# Shaping a minibinder for an LTD domain-containing protein

The target is an LTD domain-containing protein from Streptosporangiaceae, possibly just one domain of it.

Target sequence: MRLASTLAALLATAATLGTALPAQAAAPALQIVKISYDSPGADRRSNSSLNAEYIILLNTTGKAVALEGWSVRDKTGYTYEFGADVLLGAKKRITLRTGQGSDGSGSVYWNRKQYVWNNDQDTAYVLNRSGKLVDSCSYKARSTSASVTC

Starting binder, 67 residues: MKKYKDSRERGKALRKRMEKYSQEEIDAKWREIRKKYKGLLASASGSSDAQDDIQNAMNDEMKRRLQ

Predicted structure:
Amino acid sequence: MRLASTLAALLATAATLGTALPAQAAAPALQIVKISYDSPGADRRSNSSLNAEYIILLNTTGKAVALEGWSVRDKTGYTYEFGADVLLGAKKRITLRTGQGSDGSGSVYWNRKQYVWNNDQDTAYVLNRSGKLVDSCSYKARSTSASVTC
Amino acid sequence: MKKYKDSRERGKALRKRMEKYSQEEIDAKWREIRKKYKGLLASASGSSDAQDDIQNAMNDEMKRRLQ
């Protein structure tokens, strides 16, 4: 005498409890690290004052990045475009200074005679050579500070 | 009497106009303008006057594109 078992196995798909914690955003390939927006002293547009205004960028990747055609822009639209011979090594930083100077491996110069980064508030944008946004950093200036860490 | 101190003050009127638009619209317009001036800014790196002229032209173009 056979007892037929009629229980259909319910396959409970274990929905993994994908509490999708909000994914941490991956670090941008070229990351804004610091904006020094308020040069010491009165804004007299001397070259030393213009060059005390700068932004620091970091290659967060394990590979060198050829920066030709990449750009940095402020909220108004003042734009610096990287030239043909700028290669930023893996995990290396580069400083873009507002005034005049000789480009080197760690510093490039906008060659402006006017300031870019507003002393009250601004946003810096980094764009790749296709014009796609890679990183941004916004600040509201405080009377006790001349820079922001992003 | 208001006196502009530098290009940042001149840019504030444009920035106020841009605030009326979404960031996506503004970014798309800057992308088109940057494409038009591609390379020109980099080639002007040896002349501060050329840099400032090109920046003013780009800002004027953005102003024209924003009604």

The site combines strand residues, including target R73 and G77 to T79, with loops around target T76 and N111 to D120. Three binder helices meet this surface. All structures and binding changes here come from computational prediction rather than laboratory measurement.

Each mutant is compared with the parent, the best design so far. Residues belong to the binder unless marked as the target's.

## Helix 1 and its surroundings

Q: What is the expected binding outcome of D6Y+K38S?

A: Probably diminished binding. D6 sits near the like charge of target D43, and K38 only grazes the target. Removing a repulsion looks attractive, but the mutant cannot be placed reliably, so contacts do not explain the loss.

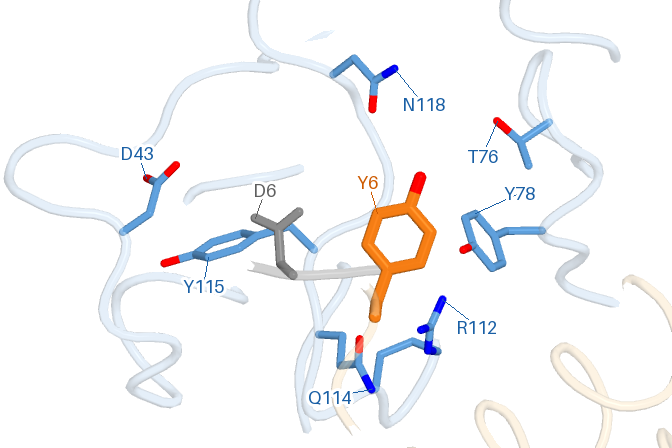
D6Y overlaid on the parent's pose near target D43, Q114 and Y115, with the old side chain gray, the new one orange and target residues blue. The close-ups each come from a single predicted structure, whose polar contacts are dashed; the discussion ignores those that don't recur across predictions.

Q: Consider D6N+L14F. Does it raise, lower or preserve predicted binding?

A: It lowers it. Asparagine removes the charge near target D43, while phenylalanine enlarges a side chain that brushes target T76. No dependable pose emerges, and either mutation could be responsible.

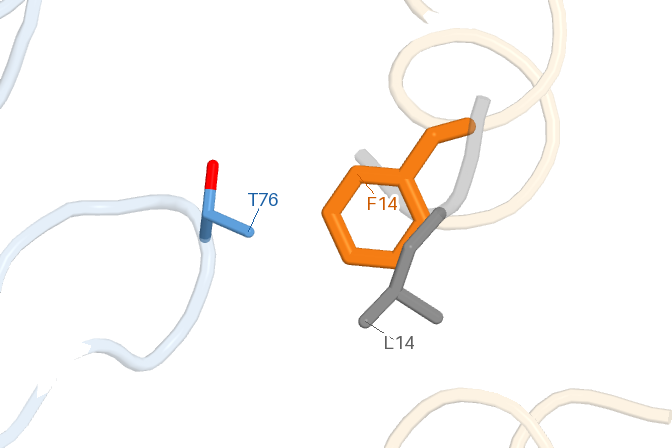
L14F overlaid on the parent's pose beside target T76.

Q: With G11R, is the binder predicted to become less sticky?

A: Yes, less sticky. G11 lies lightly against target T76 and Y78. The mutant's placement is uncertain, but there may be too little room for arginine.

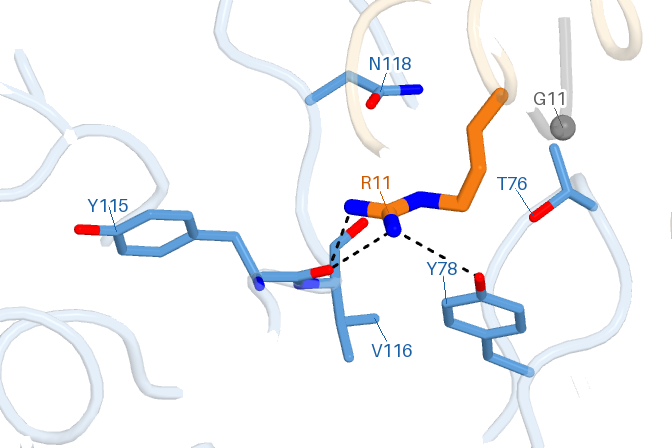
G11R with target T76, Y78, Y115, V116 and N118.

Q: Does G11F favour or disfavour modelled binding?

A: It disfavours it, again without a trustworthy pose. A charged and an aromatic replacement both lose, suggesting that bulk is the problem: glycine may let helix 1 approach closely.

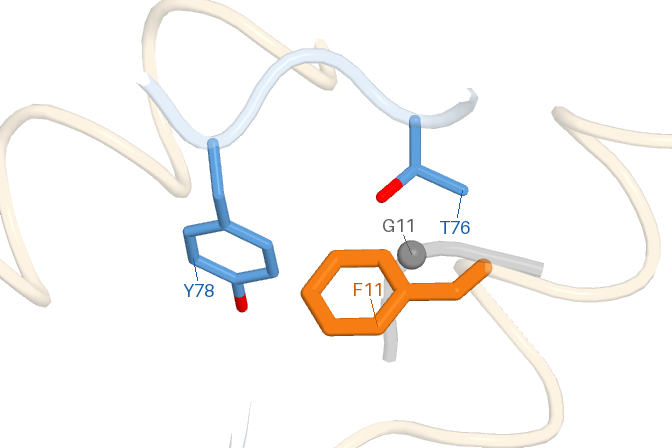
G11F with target T76 and Y78.

## Around target T76, Y78 and N118

Q: True or false: N59Q changes predicted binding very little.

A: False; it improves greatly. On helix 3, N59 only skims target T76 to Y78. Q59 hydrogen-bonds to the target's T76 backbone and to its Y78, and also rests against that tyrosine. One extra methylene apparently brings the amide within reach. Elsewhere, R15 switches salt bridges from target D122 to D120, and D27 loses its bridge to target R73. This mutant becomes the parent.

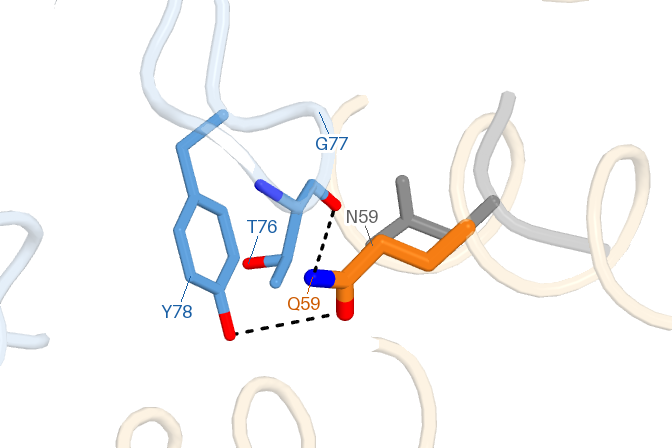
N59Q with target T76, G77 and Y78.

Q: What is the expected outcome of R8Y+Q23N+S48N+Q59D?

A: Probably much weaker binding. Q23 hardly meets the target, but R8 pairs with target E53, S48 hydrogen-bonds to target Q100, and Q59 holds target T76 and Y78. The shorter, charged aspartate may forfeit glutamine's bonds, although four mutations and no reliable pose leave the cause open.

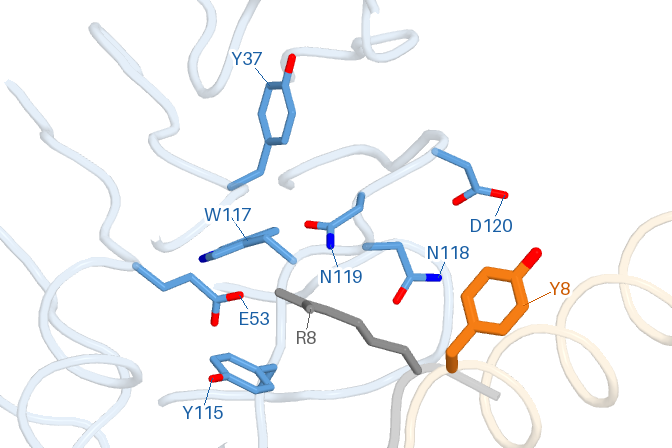
R8Y overlaid on the parent's pose near target Y37, E53, Y115 and W117.

Q: Consider L14I. Does it raise, lower or preserve modelled binding?

A: It lowers it sharply. In this parent, L14 sits against target T76. Isoleucine branches nearer the backbone, which may spoil that fit or strain the helix; the mutant has no convincing pose to check this against.

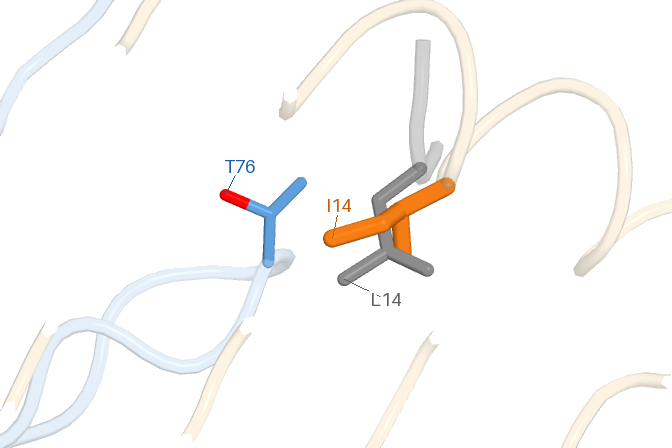
L14I overlaid on the parent's pose beside target T76.

Q: With R8N+Q51M, is the binder expected to become less sticky?

A: No, stickier. R8 paired with target E53 and bonded to the backbones of target Y37 and W117. The shorter N8 hydrogen-bonds to target N118, N119 and D120, while K5 takes over target E53 and Y37, and S7 loses contacts. M51 keeps glutamine's contact with target W110 and adds target R112, whose aliphatic stem could suit methionine. Neither mutation can be credited alone; both carry forward.

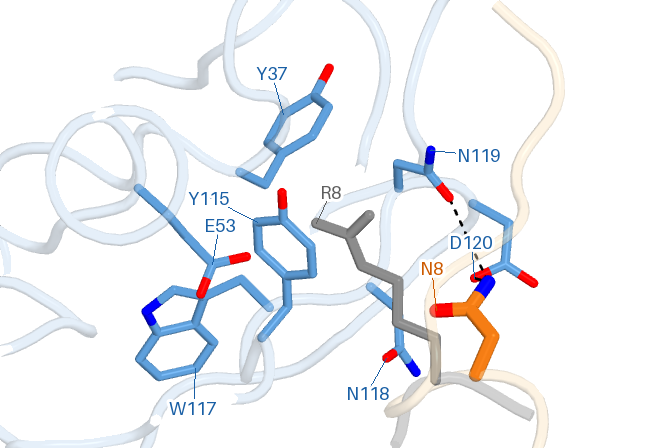
R8N with target Y37, E53 and N118 to D120.

## The target loops and the rim

Q: Does D6N+R10I+R15M+D52S favour or disfavour predicted binding?

A: It strongly disfavours it. D52 lay against target R112 to Q114, with a salt bridge to target R112 and a hydrogen bond to the target's K113 backbone; S52 keeps none of this. N6 gives up the salt bridge that D6 makes with target R45 in this parent. Position 10 had little contact to lose, and position 15 still meets target T76. The lost acids are plausible causes, though neither is isolated.

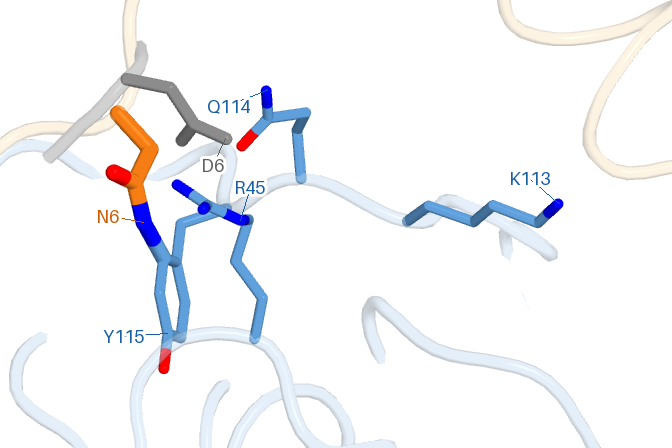
D6N with target R45, K113, Q114 and Y115.

Q: True or false: N8K+R15M+S45K+S47D changes computed binding very little.

A: False; it improves. S45 only brushed target N111, whereas K45 reaches from the binder's loop to form a salt bridge with target D103. M15 adds target K75 to the existing contact with target T76, and position 47 stays marginal. K8 loses asparagine's hydrogen bonds, and K5 releases target Y37, E53 and Y115. The new charge pair and packing may outweigh these losses. All four mutations enter the parent.

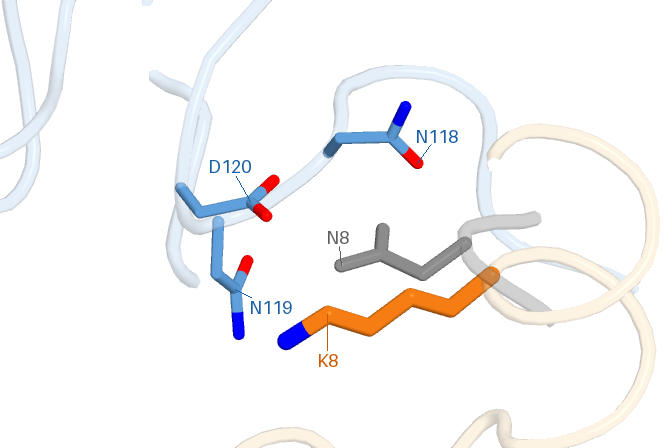
N8K with target N118, N119 and D120.

Q: What is the expected outcome of R31K+A42K?

A: Probably diminished binding. K31 sits more firmly against target G131 than R31 did, and position 42 has no lasting contact either way. These contacts do not account for the decline.

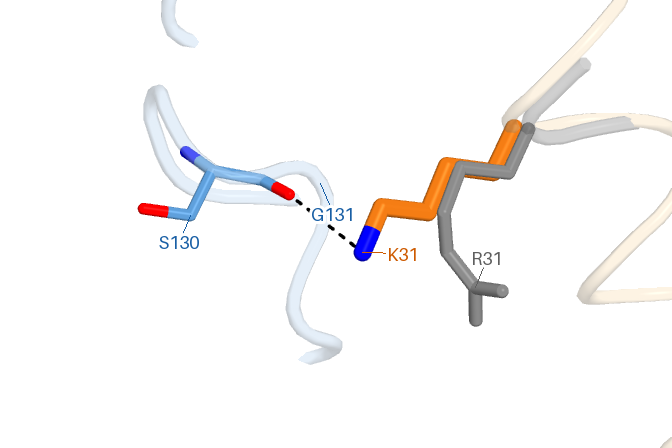
R31K with target S130 and G131.

## The strand face and its edges

Q: Consider M1W+L41T. Does it raise, lower or preserve predicted binding?

A: It lowers it. L41 rested on target T79, which the smaller, more polar threonine only grazes. Position 1, previously free, gains just a glancing contact with target R44. Reduced packing may explain the result, though D27 also loses its salt bridge to target R73, which the parent had regained.

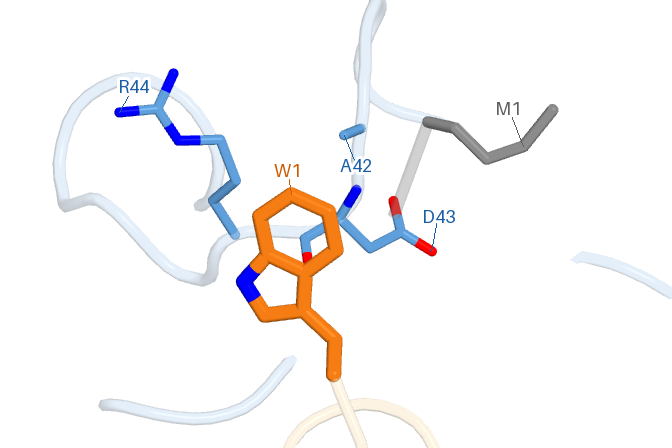
M1W near target A42, D43 and R44, with the parent overlaid on the mutant's pose.

Q: With Y4D+W30F+R34N+L41K, is the binder predicted to become less sticky?

A: Yes, less sticky. R34 hydrogen-bonded to target G69 and S71 and paired with target E81; the short, neutral N34 manages only a hydrogen bond to that glutamate. F30 covers the same residues as tryptophan, target R73, T76 and G77. K41 trades packing against target T79 for a bond to its backbone, and position 4 remains peripheral. Losing arginine's network is a likely contributor.

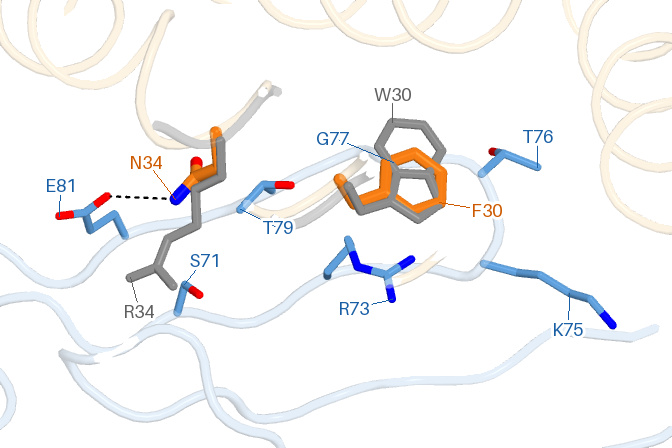
W30F+R34N with target S71, R73, T76, G77 and E81.

Q: Does Y4F+W30Y+Q55L+Q59V favour or disfavour modelled binding?

A: It disfavours it heavily. Q55 bonded to the target's T79 backbone, and Q59 to target T76 and Y78. Leucine and valine still touch target Y78, but their side chains cannot hydrogen-bond, and the binder shifts. Y30 retains target R73 and G77 and bonds to the target's T76 backbone, while position 4 stays marginal. This stretch seems to need polar partners on helix 3.

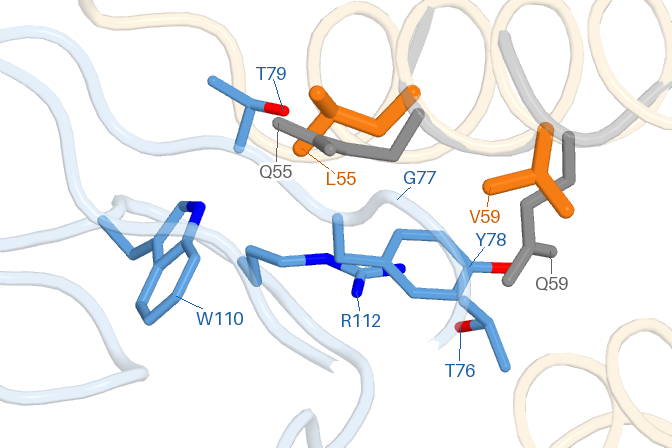
Q55L+Q59V with target T76 to T79, W110 and R112.

Q: True or false: K2R+K8M+R34A+D52Q changes predicted binding very little.

A: False; it deteriorates greatly. A34 loses all of arginine's contacts, and Q52 merely brushes target R112, where aspartate had a salt bridge. Positions 2 and 8 make little or no contact before or after. K38 gains bonds to the target backbone but releases target E81. The broken charge pairs probably matter most.

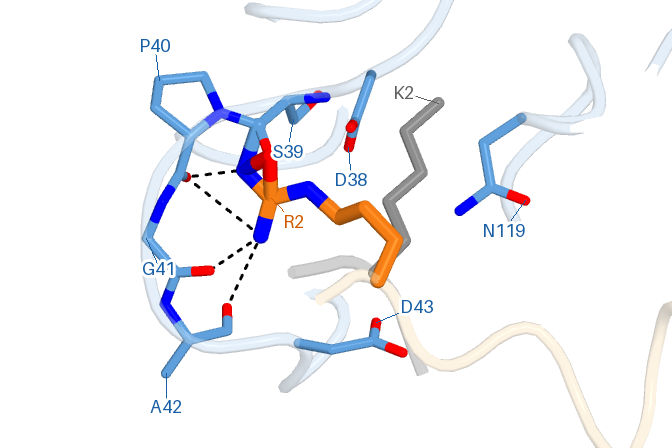
K2R with target D38 to D43 and N119.

Q: What is the expected outcome of A42K+S48A?

A: Probably about unchanged binding, so the parent stays. A48 loses serine's hydrogen bond to target Q100 but still nestles against target Q100 and K113, and adds target R112, perhaps compensating. Position 42 remains unengaged. Its lysine is tolerated here, hinting that R31K drove the earlier R31K+A42K decline.

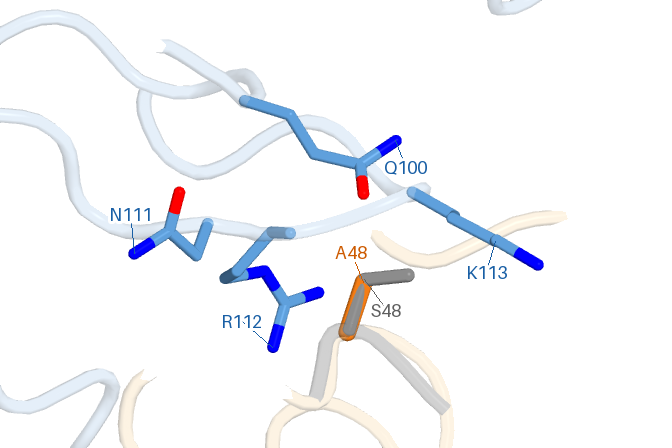
S48A with target Q100 and N111 to K113.

## The whole interface

The best design carries R8K+R15M+S45K+S47D+Q51M+N59Q, with position 8 having passed through asparagine. It is predicted to bind far better than the start, with a confidently modelled interface.

Final sequence: MKKYKDSKERGKALMKRMEKYSQEEIDAKWREIRKKYKGLLASAKGDSDAMDDIQNAMQDEMKRRLQ

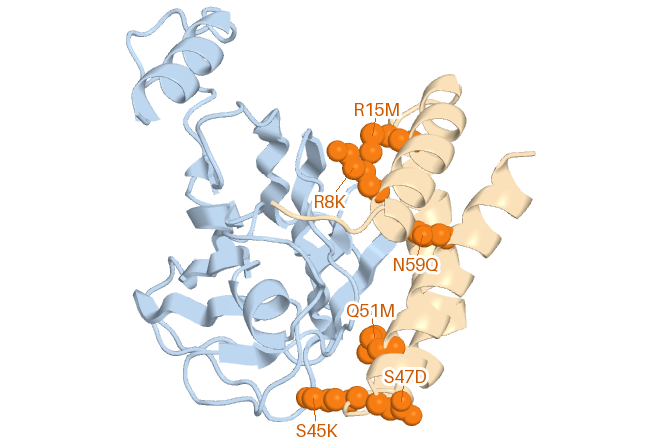
The final complex, with the target pale blue, the binder pale orange and side chains that differ from the start as orange spheres.

The predictions favour glutamines at 55 and 59 that hydrogen-bond along target T76 to T79. Q59 has the clearest support, since it produces a large gain alone. Around them, the favoured design packs L14, M15 and M18 against target T76, W30 against target R73 and G77, L41 against target T79, and M51 against target R112.

They also favour complementary charges: R34 with target E81, D52 with target R112, and K45 with target D103, although this evidence comes from combined mutations. D27 and D49 add salt bridges to target R73 and K113, respectively. Position 8 varies among successive parents, and position 48 appears to accept serine or alanine.

The predictions argue against bulk at 11, isoleucine at 14, nonpolar replacements for the two glutamines, polar replacements for L41, and removing the charge at 34 or 52.